Client: My target is a MoaD/ThiS family protein with this sequence: MTRQIPIRLFGAFRQGRTDSTLTVEVAPNASVAELRKAMHEVLETDNARSLLKASAFATDSEVLDDADAVPEREISILPPVCGG

My starting nanobody is: QVQLVESGGALVQPGGSLRLSCAASGFTSSILSMRWYRQAPGKEREWVAAIQIRDGQKTYEDSVKGRFTISRDDARNTVYLQMNSLKPEDTAVYYCAAKVIVGILPGGIAITEFHWGQGTQVTVSS

Folding the sequences together gives this model.
């Protein structure tokens, strides 16, 4: 059984898009590493995939790293401040 | 004083098993997760497994899934890594780590940092 995770997009991730979220599927006990991989597979350009590599996932209360479990909370992807 | 002390590293044969322990002391109630990392000779340190303190949810790096199990003993403030079906590629120094909250920004975002143990050597060789 999979989870559908809507990811709120910010900064350069929103360029050329009409929507503000991107939904990916992950396993029920997915790590943020698995979330990053799932997002990588649905992004359409190499520039976006490279940006993803440099970006952090976050909730309203914490920045996540790849070892964290994907929480049952709204997830955002935050591109780098200076390079973004 | 915050301390993480790993133990249980040893020389084992391929296919063997080993259990690592990490005793945590000096922490308050600010730990978000306990984790195992490893660093093989000539490689960068990589995440192996993590357990979230609040809900007990566990995560694993792909190469160890199905072979390694992270667990914790809340009464003892101890985290374990059970390693089964060991391969030579698992040879590394294994580090225990804790992700802790050290502050909160305006807007409620946690500032976090990591505390690390000194490591324990695991060698998988014939």

Where do they meet?

Consultant: Mostly on target loops: an acidic stretch from T59 to A69, plus N29 and S31, beside the helical residues A33, E34 and K37. Binder R35 and K99 form salt bridges with target D65 and D68, while CDR2 and framework W47 lie against target S31, A67 and A69. CDR3 also meets target S61. Numbering is sequential along each chain, not by an antibody scheme. All structures and effects on binding here are computed, not measured.

Client: As a first step, how does I to F at position 109 affect recognition of the target?

Consultant: Predicted recognition improves. In CDR3, isoleucine rests only against target S61, whereas phenylalanine covers D60, S61, E62 and V63. The broad ring probably buries more of this loop. This variant becomes the incumbent, the best design so far, on which the next substitution is made.

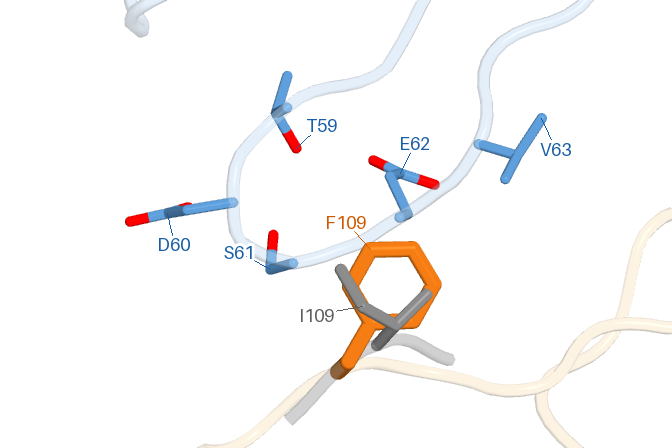
I to F at binder position 109 beside target T59 to V63, with the old side chain gray, the new one orange and target residues blue. Each close-up shows one of several predicted models, with close polar atoms joined by dashes; the description keeps to bonds found in a majority of the models.

Client: I'm deciding whether to order Q to I at position 57. Does it bind better or worse than the incumbent?

Consultant: Better; modelled binding improves. This CDR2 residue keeps its contact with target A69 and now also reaches N29. A nonpolar side chain plausibly suits the alanine's methyl group while covering more surface. I57 is carried forward.

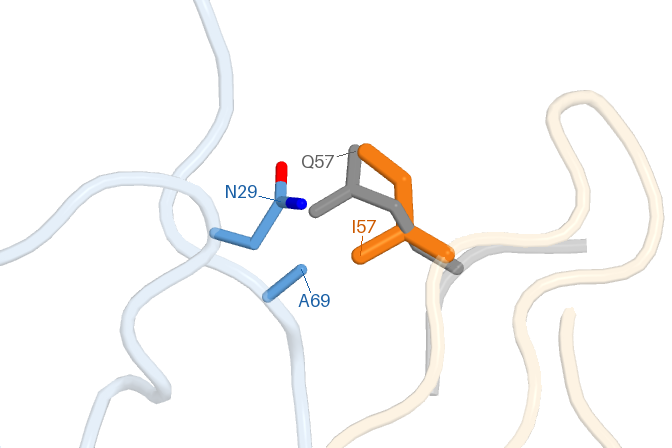
Q to I at binder position 57, with target N29 and A69.

Client: Up, down, or flat: binding after Q to Y at position 52?

Consultant: Sharply down, in the prediction. In CDR2, glutamine lies against target A69. Tyrosine instead contacts and hydrogen-bonds to target D68, and binder K99 loses a salt bridge with target E62. The new bond apparently cannot repay the cost of accommodating the ring. Q52 stays.

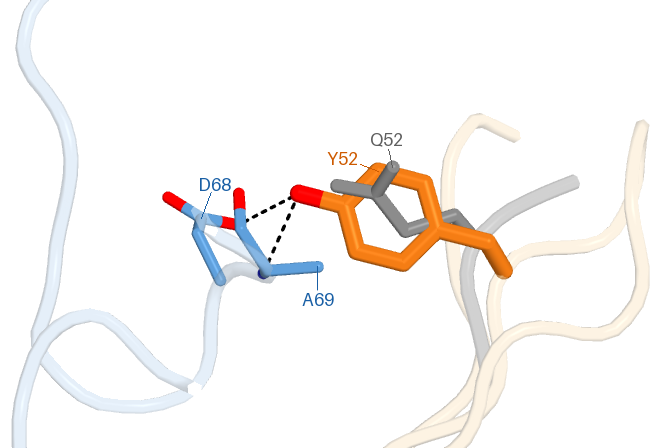
Q to Y at binder position 52, with target D68 and A69.

Client: Does F to H at position 109 reduce affinity?

Consultant: Yes, predicted affinity falls steeply. Histidine hydrogen-bonds to the backbone of target D60, but its packing shrinks to S61, where phenylalanine spans D60 to V63. A smaller, polar ring seems a poor replacement for that nonpolar cover.

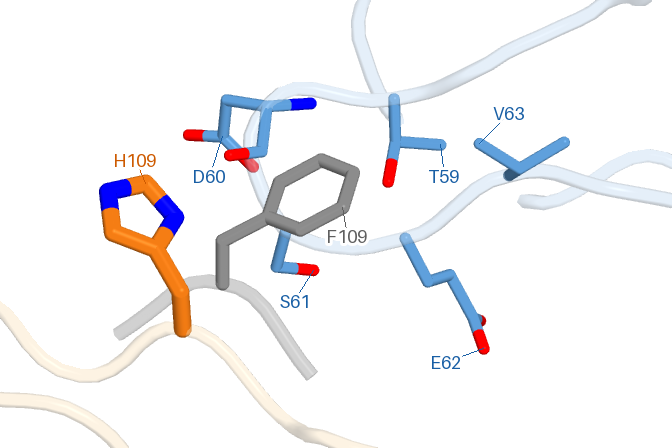
F to H at binder position 109, with target T59 to V63.

Client: Would ordering A to I at position 50 give me a better binder?

Consultant: No, a far worse one is expected. This CDR2 alanine sits against target A67, and with isoleucine no reliable bound arrangement emerges. Crowding is a reasonable guess, though there are no dependable contacts to confirm it.

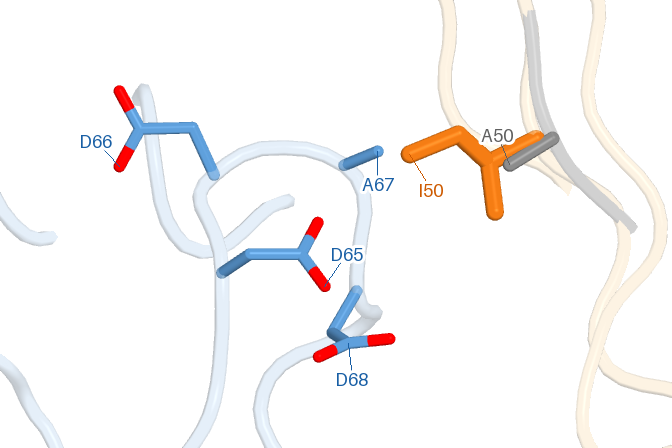
A to I at binder position 50, overlaid on the earlier design's pose, with target D65 to D68.

Client: What does going back, F to I at position 109, do to recognition?

Consultant: Predicted recognition suffers. Isoleucine touches target D60 and S61 but gives up E62 and V63. Binder W47 also loses contact with target A33, and binder K99 its bridge to E62. This agrees with the first step, and F109 stays.

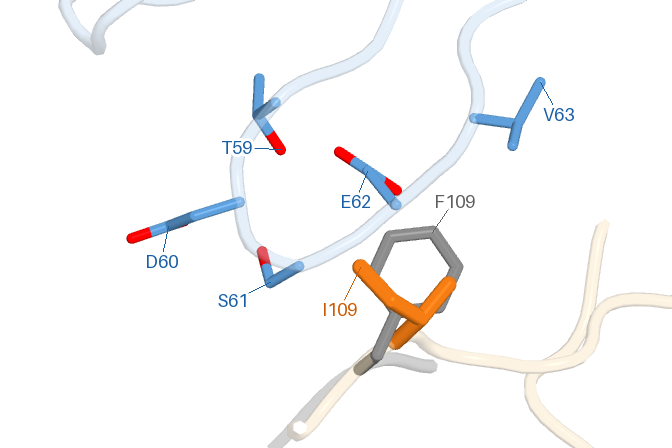
F to I at binder position 109, with target T59 to V63.

Client: Is Q to R at position 52 better or worse than the incumbent?

Consultant: Worse; computed binding drops. Arginine only grazes target A69, which glutamine rests against. Binder I57 loses A69 too, and binder K99 loses target E62. Positive charge can look attractive against an acidic target, but this arginine finds no salt bridge.

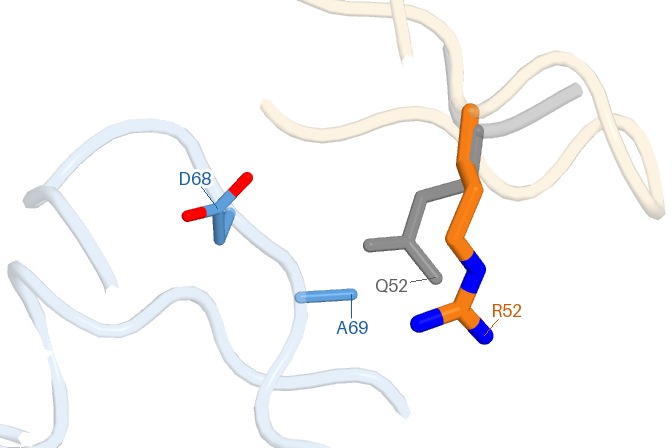
Q to R at binder position 52, with target D68 and A69.

Client: Up, down, or flat after F to Q at position 109?

Consultant: Down, as modelled. The ring's broad coverage gives way to faint contact with target S61 and V63, and binder K99 again loses target E62. A flexible, polar amide probably settles less well on this loop.

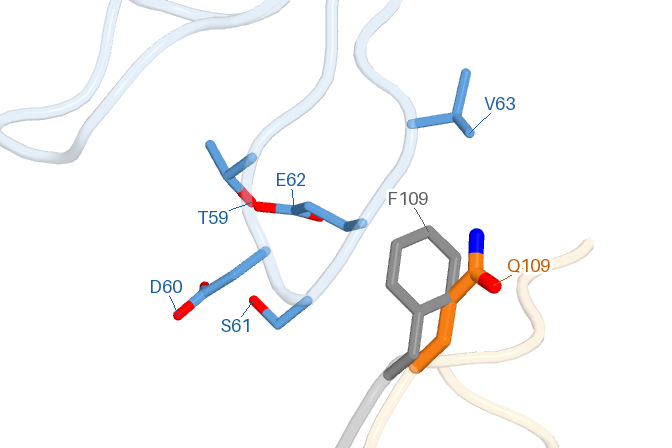
F to Q at binder position 109, with target T59 to V63.

Client: Does L to I at position 32 reduce affinity?

Consultant: No, predicted affinity seems steady. Either CDR1 side chain merely brushes target E62, and neither can complement its charge. The bridge from binder K99 to E62 disappears here too, so that loss alone is unlikely to explain the earlier drops. The incumbent stands.

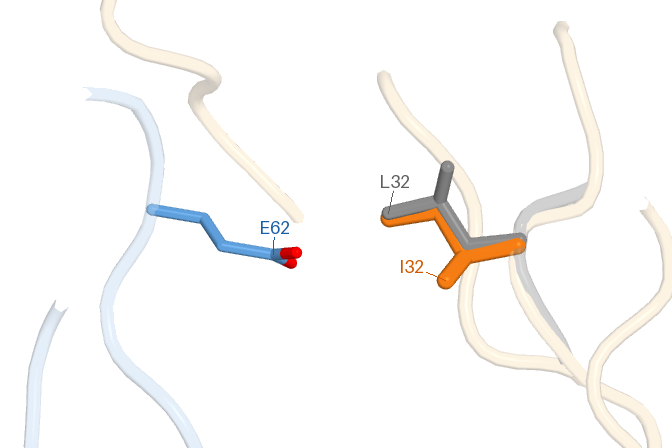
L to I at binder position 32, with target E62.

Client: Would L to K at position 32 give me a better binder than I have now?

Consultant: Yes, a better one is predicted. Lysine turns leucine's marginal contact with target E62 into a salt bridge, while binder K99 gives up its own. Lysine here may simply be better placed to pair with that carboxylate. K32 joins F109 and I57 in the incumbent.

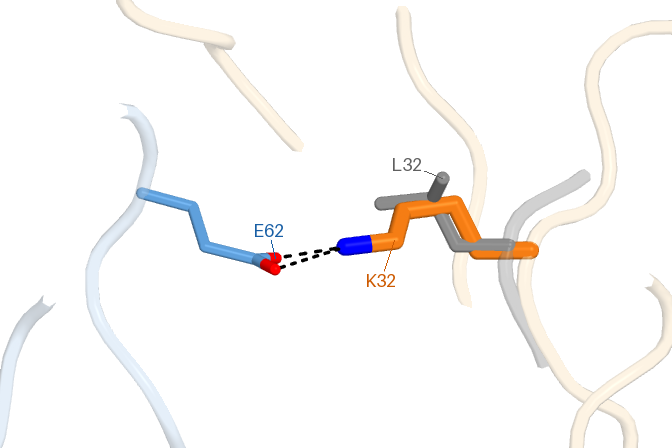
L to K at binder position 32, with target E62.

Client: Could you help me understand the effect of K to Y at position 32 on recognition?

Consultant: Predicted recognition suffers badly. Tyrosine only skims target E62 and D68, and the salt bridge is gone. New contacts from binder W47 to target D66 and binder A50 to target A67 do not compensate, which suggests that the charge matters here.

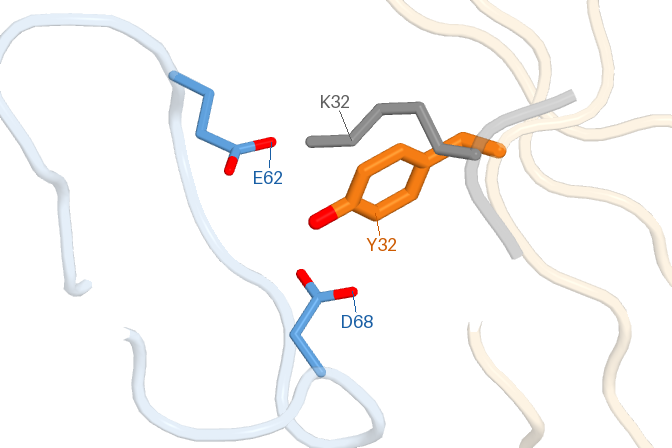
K to Y at binder position 32, with target E62 and D68.

Client: I'm considering R to V at position 35. Does it bind better or worse?

Consultant: Neither, it's predicted to be about the same. This CDR1 arginine bridges to target D65 and D68 and leans on A67, whereas valine scarcely reaches A67. Meanwhile binder W47, A50 and F114 gain contacts with target D66, A67 and D65, respectively, which may offset the lost bridges. The incumbent keeps R35.

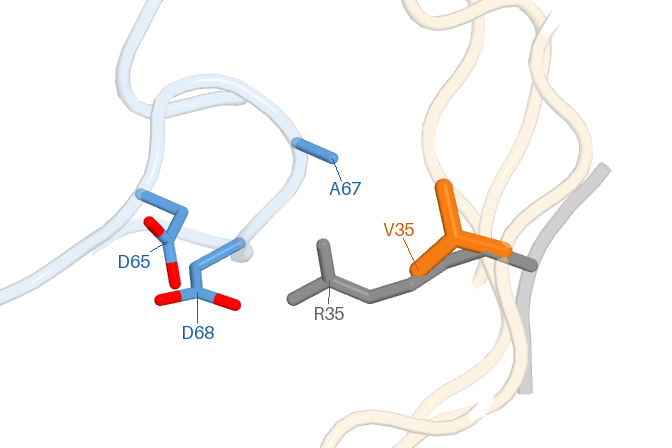
R to V at binder position 35, with target D65, A67 and D68.

Client: Up, down, or flat: binding after T to H at the binder's position 59?

Consultant: Down, by prediction. In CDR2, threonine touches target S31 and A69 and hydrogen-bonds to the A67 backbone. Histidine keeps that packing and adds target A30, but bonds to the N29 backbone instead. Binder Q52 loses its bond to the target A69 backbone, although binder K32 gains a bridge to target D68. The original backbone bonds seem worth more than their replacements.

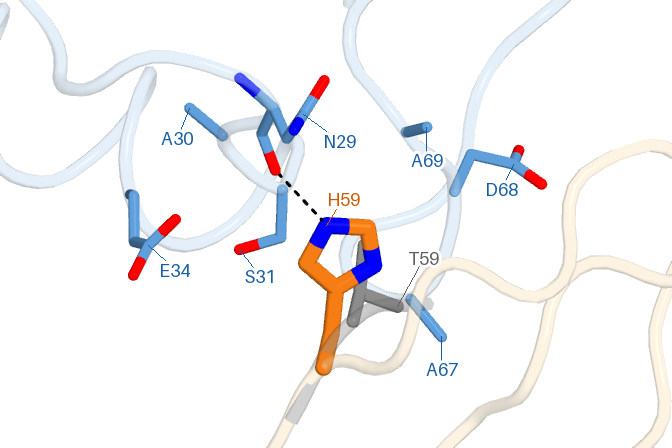
T to H at binder position 59, with target N29 to S31 and A67 to A69.

Client: Does F to M at position 114 reduce affinity?

Consultant: No, computed affinity holds steady. This CDR3 phenylalanine hardly meets target D65, and methionine makes no lasting contact, so there is probably little to lose. The substitution is not carried forward.

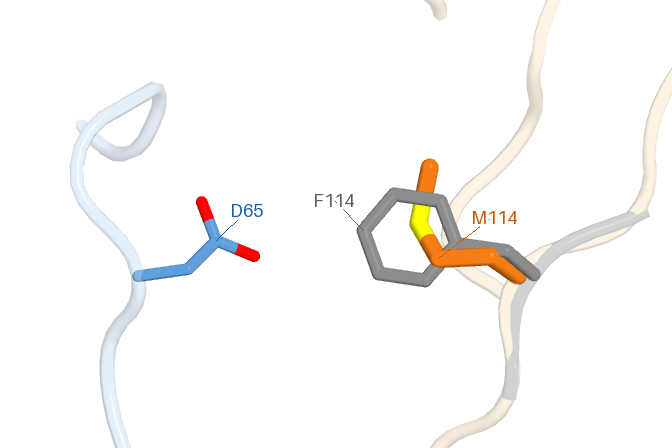
F to M at binder position 114, with target D65.

Client: Would ordering A to Y at position 110 give me a better binder?

Consultant: No, an equivalent one is expected. With either residue, this part of CDR3 forms a backbone-to-backbone hydrogen bond with target S61. That bond uses no side-chain atoms, which likely explains the tolerance. A110 remains.

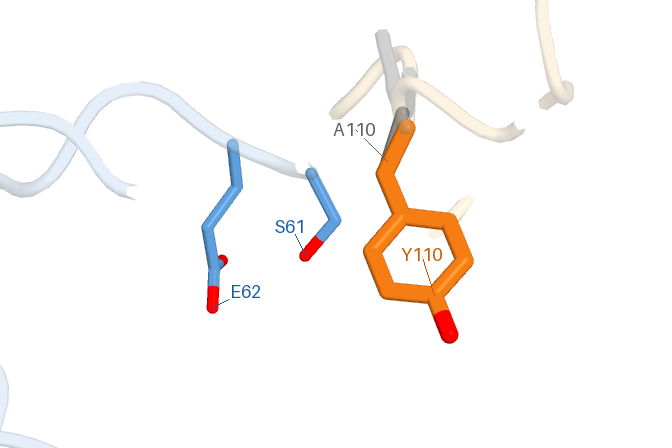
A to Y at binder position 110, with target S61 and E62.

Client: How does F to L at position 109 affect recognition?

Consultant: Modelled recognition looks essentially the same. Leucine holds target S61 and E62 but loses D60 and V63, while binder K32 gains a possibly compensating bridge to target D68. Since isoleucine fares worse, shape may matter alongside nonpolar character, though that comparison lacks K32. F109 stays.

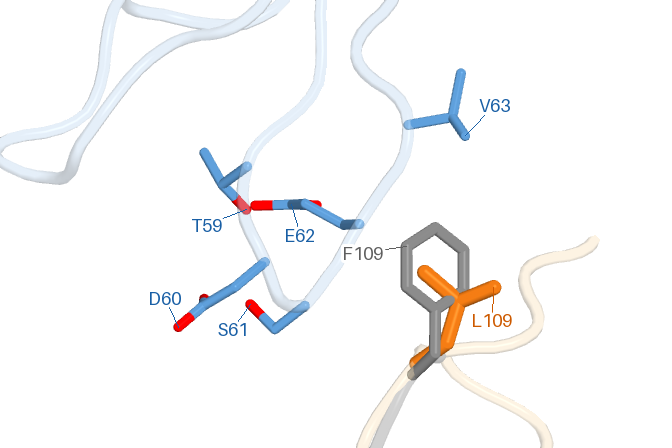
F to L at binder position 109, with target T59 to V63.

Client: Does T to S at the binder's position 59 bind better or worse?

Consultant: Much worse; predicted binding drops heavily. Serine keeps the hydrogen bond to the target A67 backbone but loses the packing against S31 and A69. Binder Q52 also loses its bond to the A69 backbone, and a new contact from binder A50 to target A67 is no rescue. Threonine's methyl group apparently helps seat this whole patch.

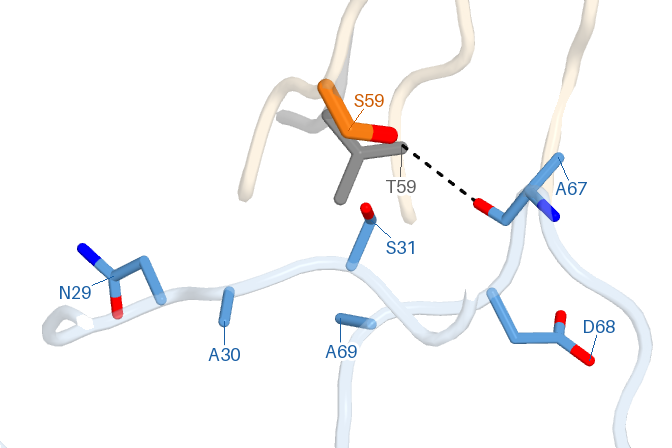
T to S at binder position 59, with target N29 to S31 and A67 to A69.

Client: Up, down, or flat after F to L at position 114?

Consultant: Flat, as computed. A glancing contact with target D65 gives way to no persistent contact, as with methionine. The position looks peripheral, and the incumbent is unchanged.

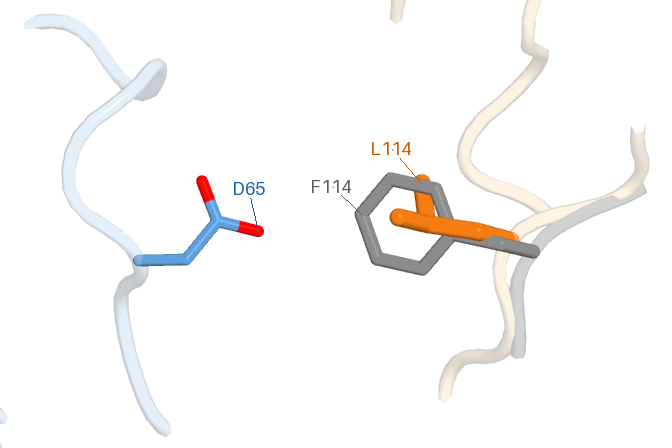
F to L at binder position 114, with target D65.

Client: Does R to H at position 35 reduce affinity?

Consultant: Yes, predicted affinity decreases greatly. Arginine pairs with target D65 and D68, whereas the histidine variant cannot be placed on the target with confidence. Histidine is shorter and mostly neutral, but lost charge cannot be the whole reason, because valine is tolerated. Its polar ring may fit poorly; the contacts leave this unresolved.

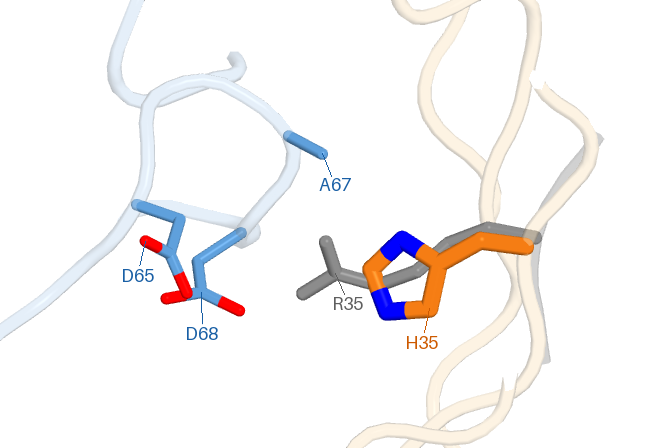
R to H at binder position 35, with target D65, A67 and D68.

Client: Which design comes out best overall?

Consultant: The one combining I to F at position 109, Q to I at position 57 and L to K at position 32. It is predicted to bind far better than the start, with a confidently modelled interface. Its sequence is: QVQLVESGGALVQPGGSLRLSCAASGFTSSIKSMRWYRQAPGKEREWVAAIQIRDGIKTYEDSVKGRFTISRDDARNTVYLQMNSLKPEDTAVYYCAAKVIVGILPGGFAITEFHWGQGTQVTVSS

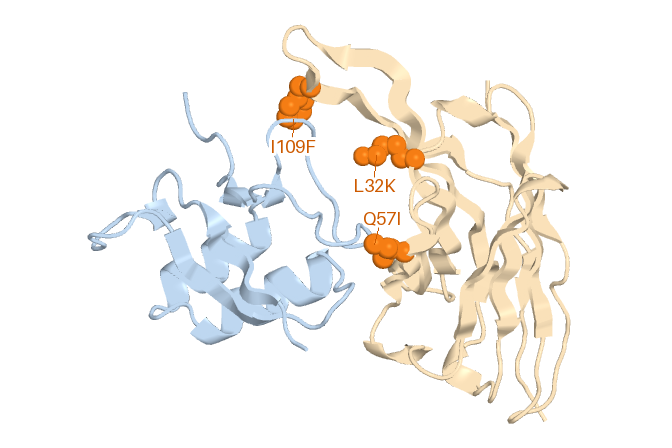
The whole final complex, with the target pale blue, the binder pale orange and side chains that differ from the start as orange spheres.

Client: So what does this target want from a binder?

Consultant: The predictions favor nonpolar cover on its loops and well-placed positive charge. On the binder, that means phenylalanine at 109 over target D60 to V63, with leucine a possible alternative, isoleucine at 57 against target N29 and A69, and lysine at 32 facing target E62. They also favor keeping threonine at 59 and glutamine at 52, which combine packing with hydrogen bonds to the target backbone, and a small alanine at 50.

Binder R35 and K99 pair with target D65 and D68, though valine can stand in at 35. Framework D62 and K65 bridge to target K37 and E34, respectively, but like K99 their importance is untested. Binder positions 110 and 114 tolerate the substitutions tried.

The predictions argue against histidine, glutamine or isoleucine at 109, isoleucine at 50, tyrosine or arginine at 52, serine or histidine at 59, tyrosine at 32 and histidine at 35. They favor preserving a snug existing fit over trading it for a new hydrogen bond.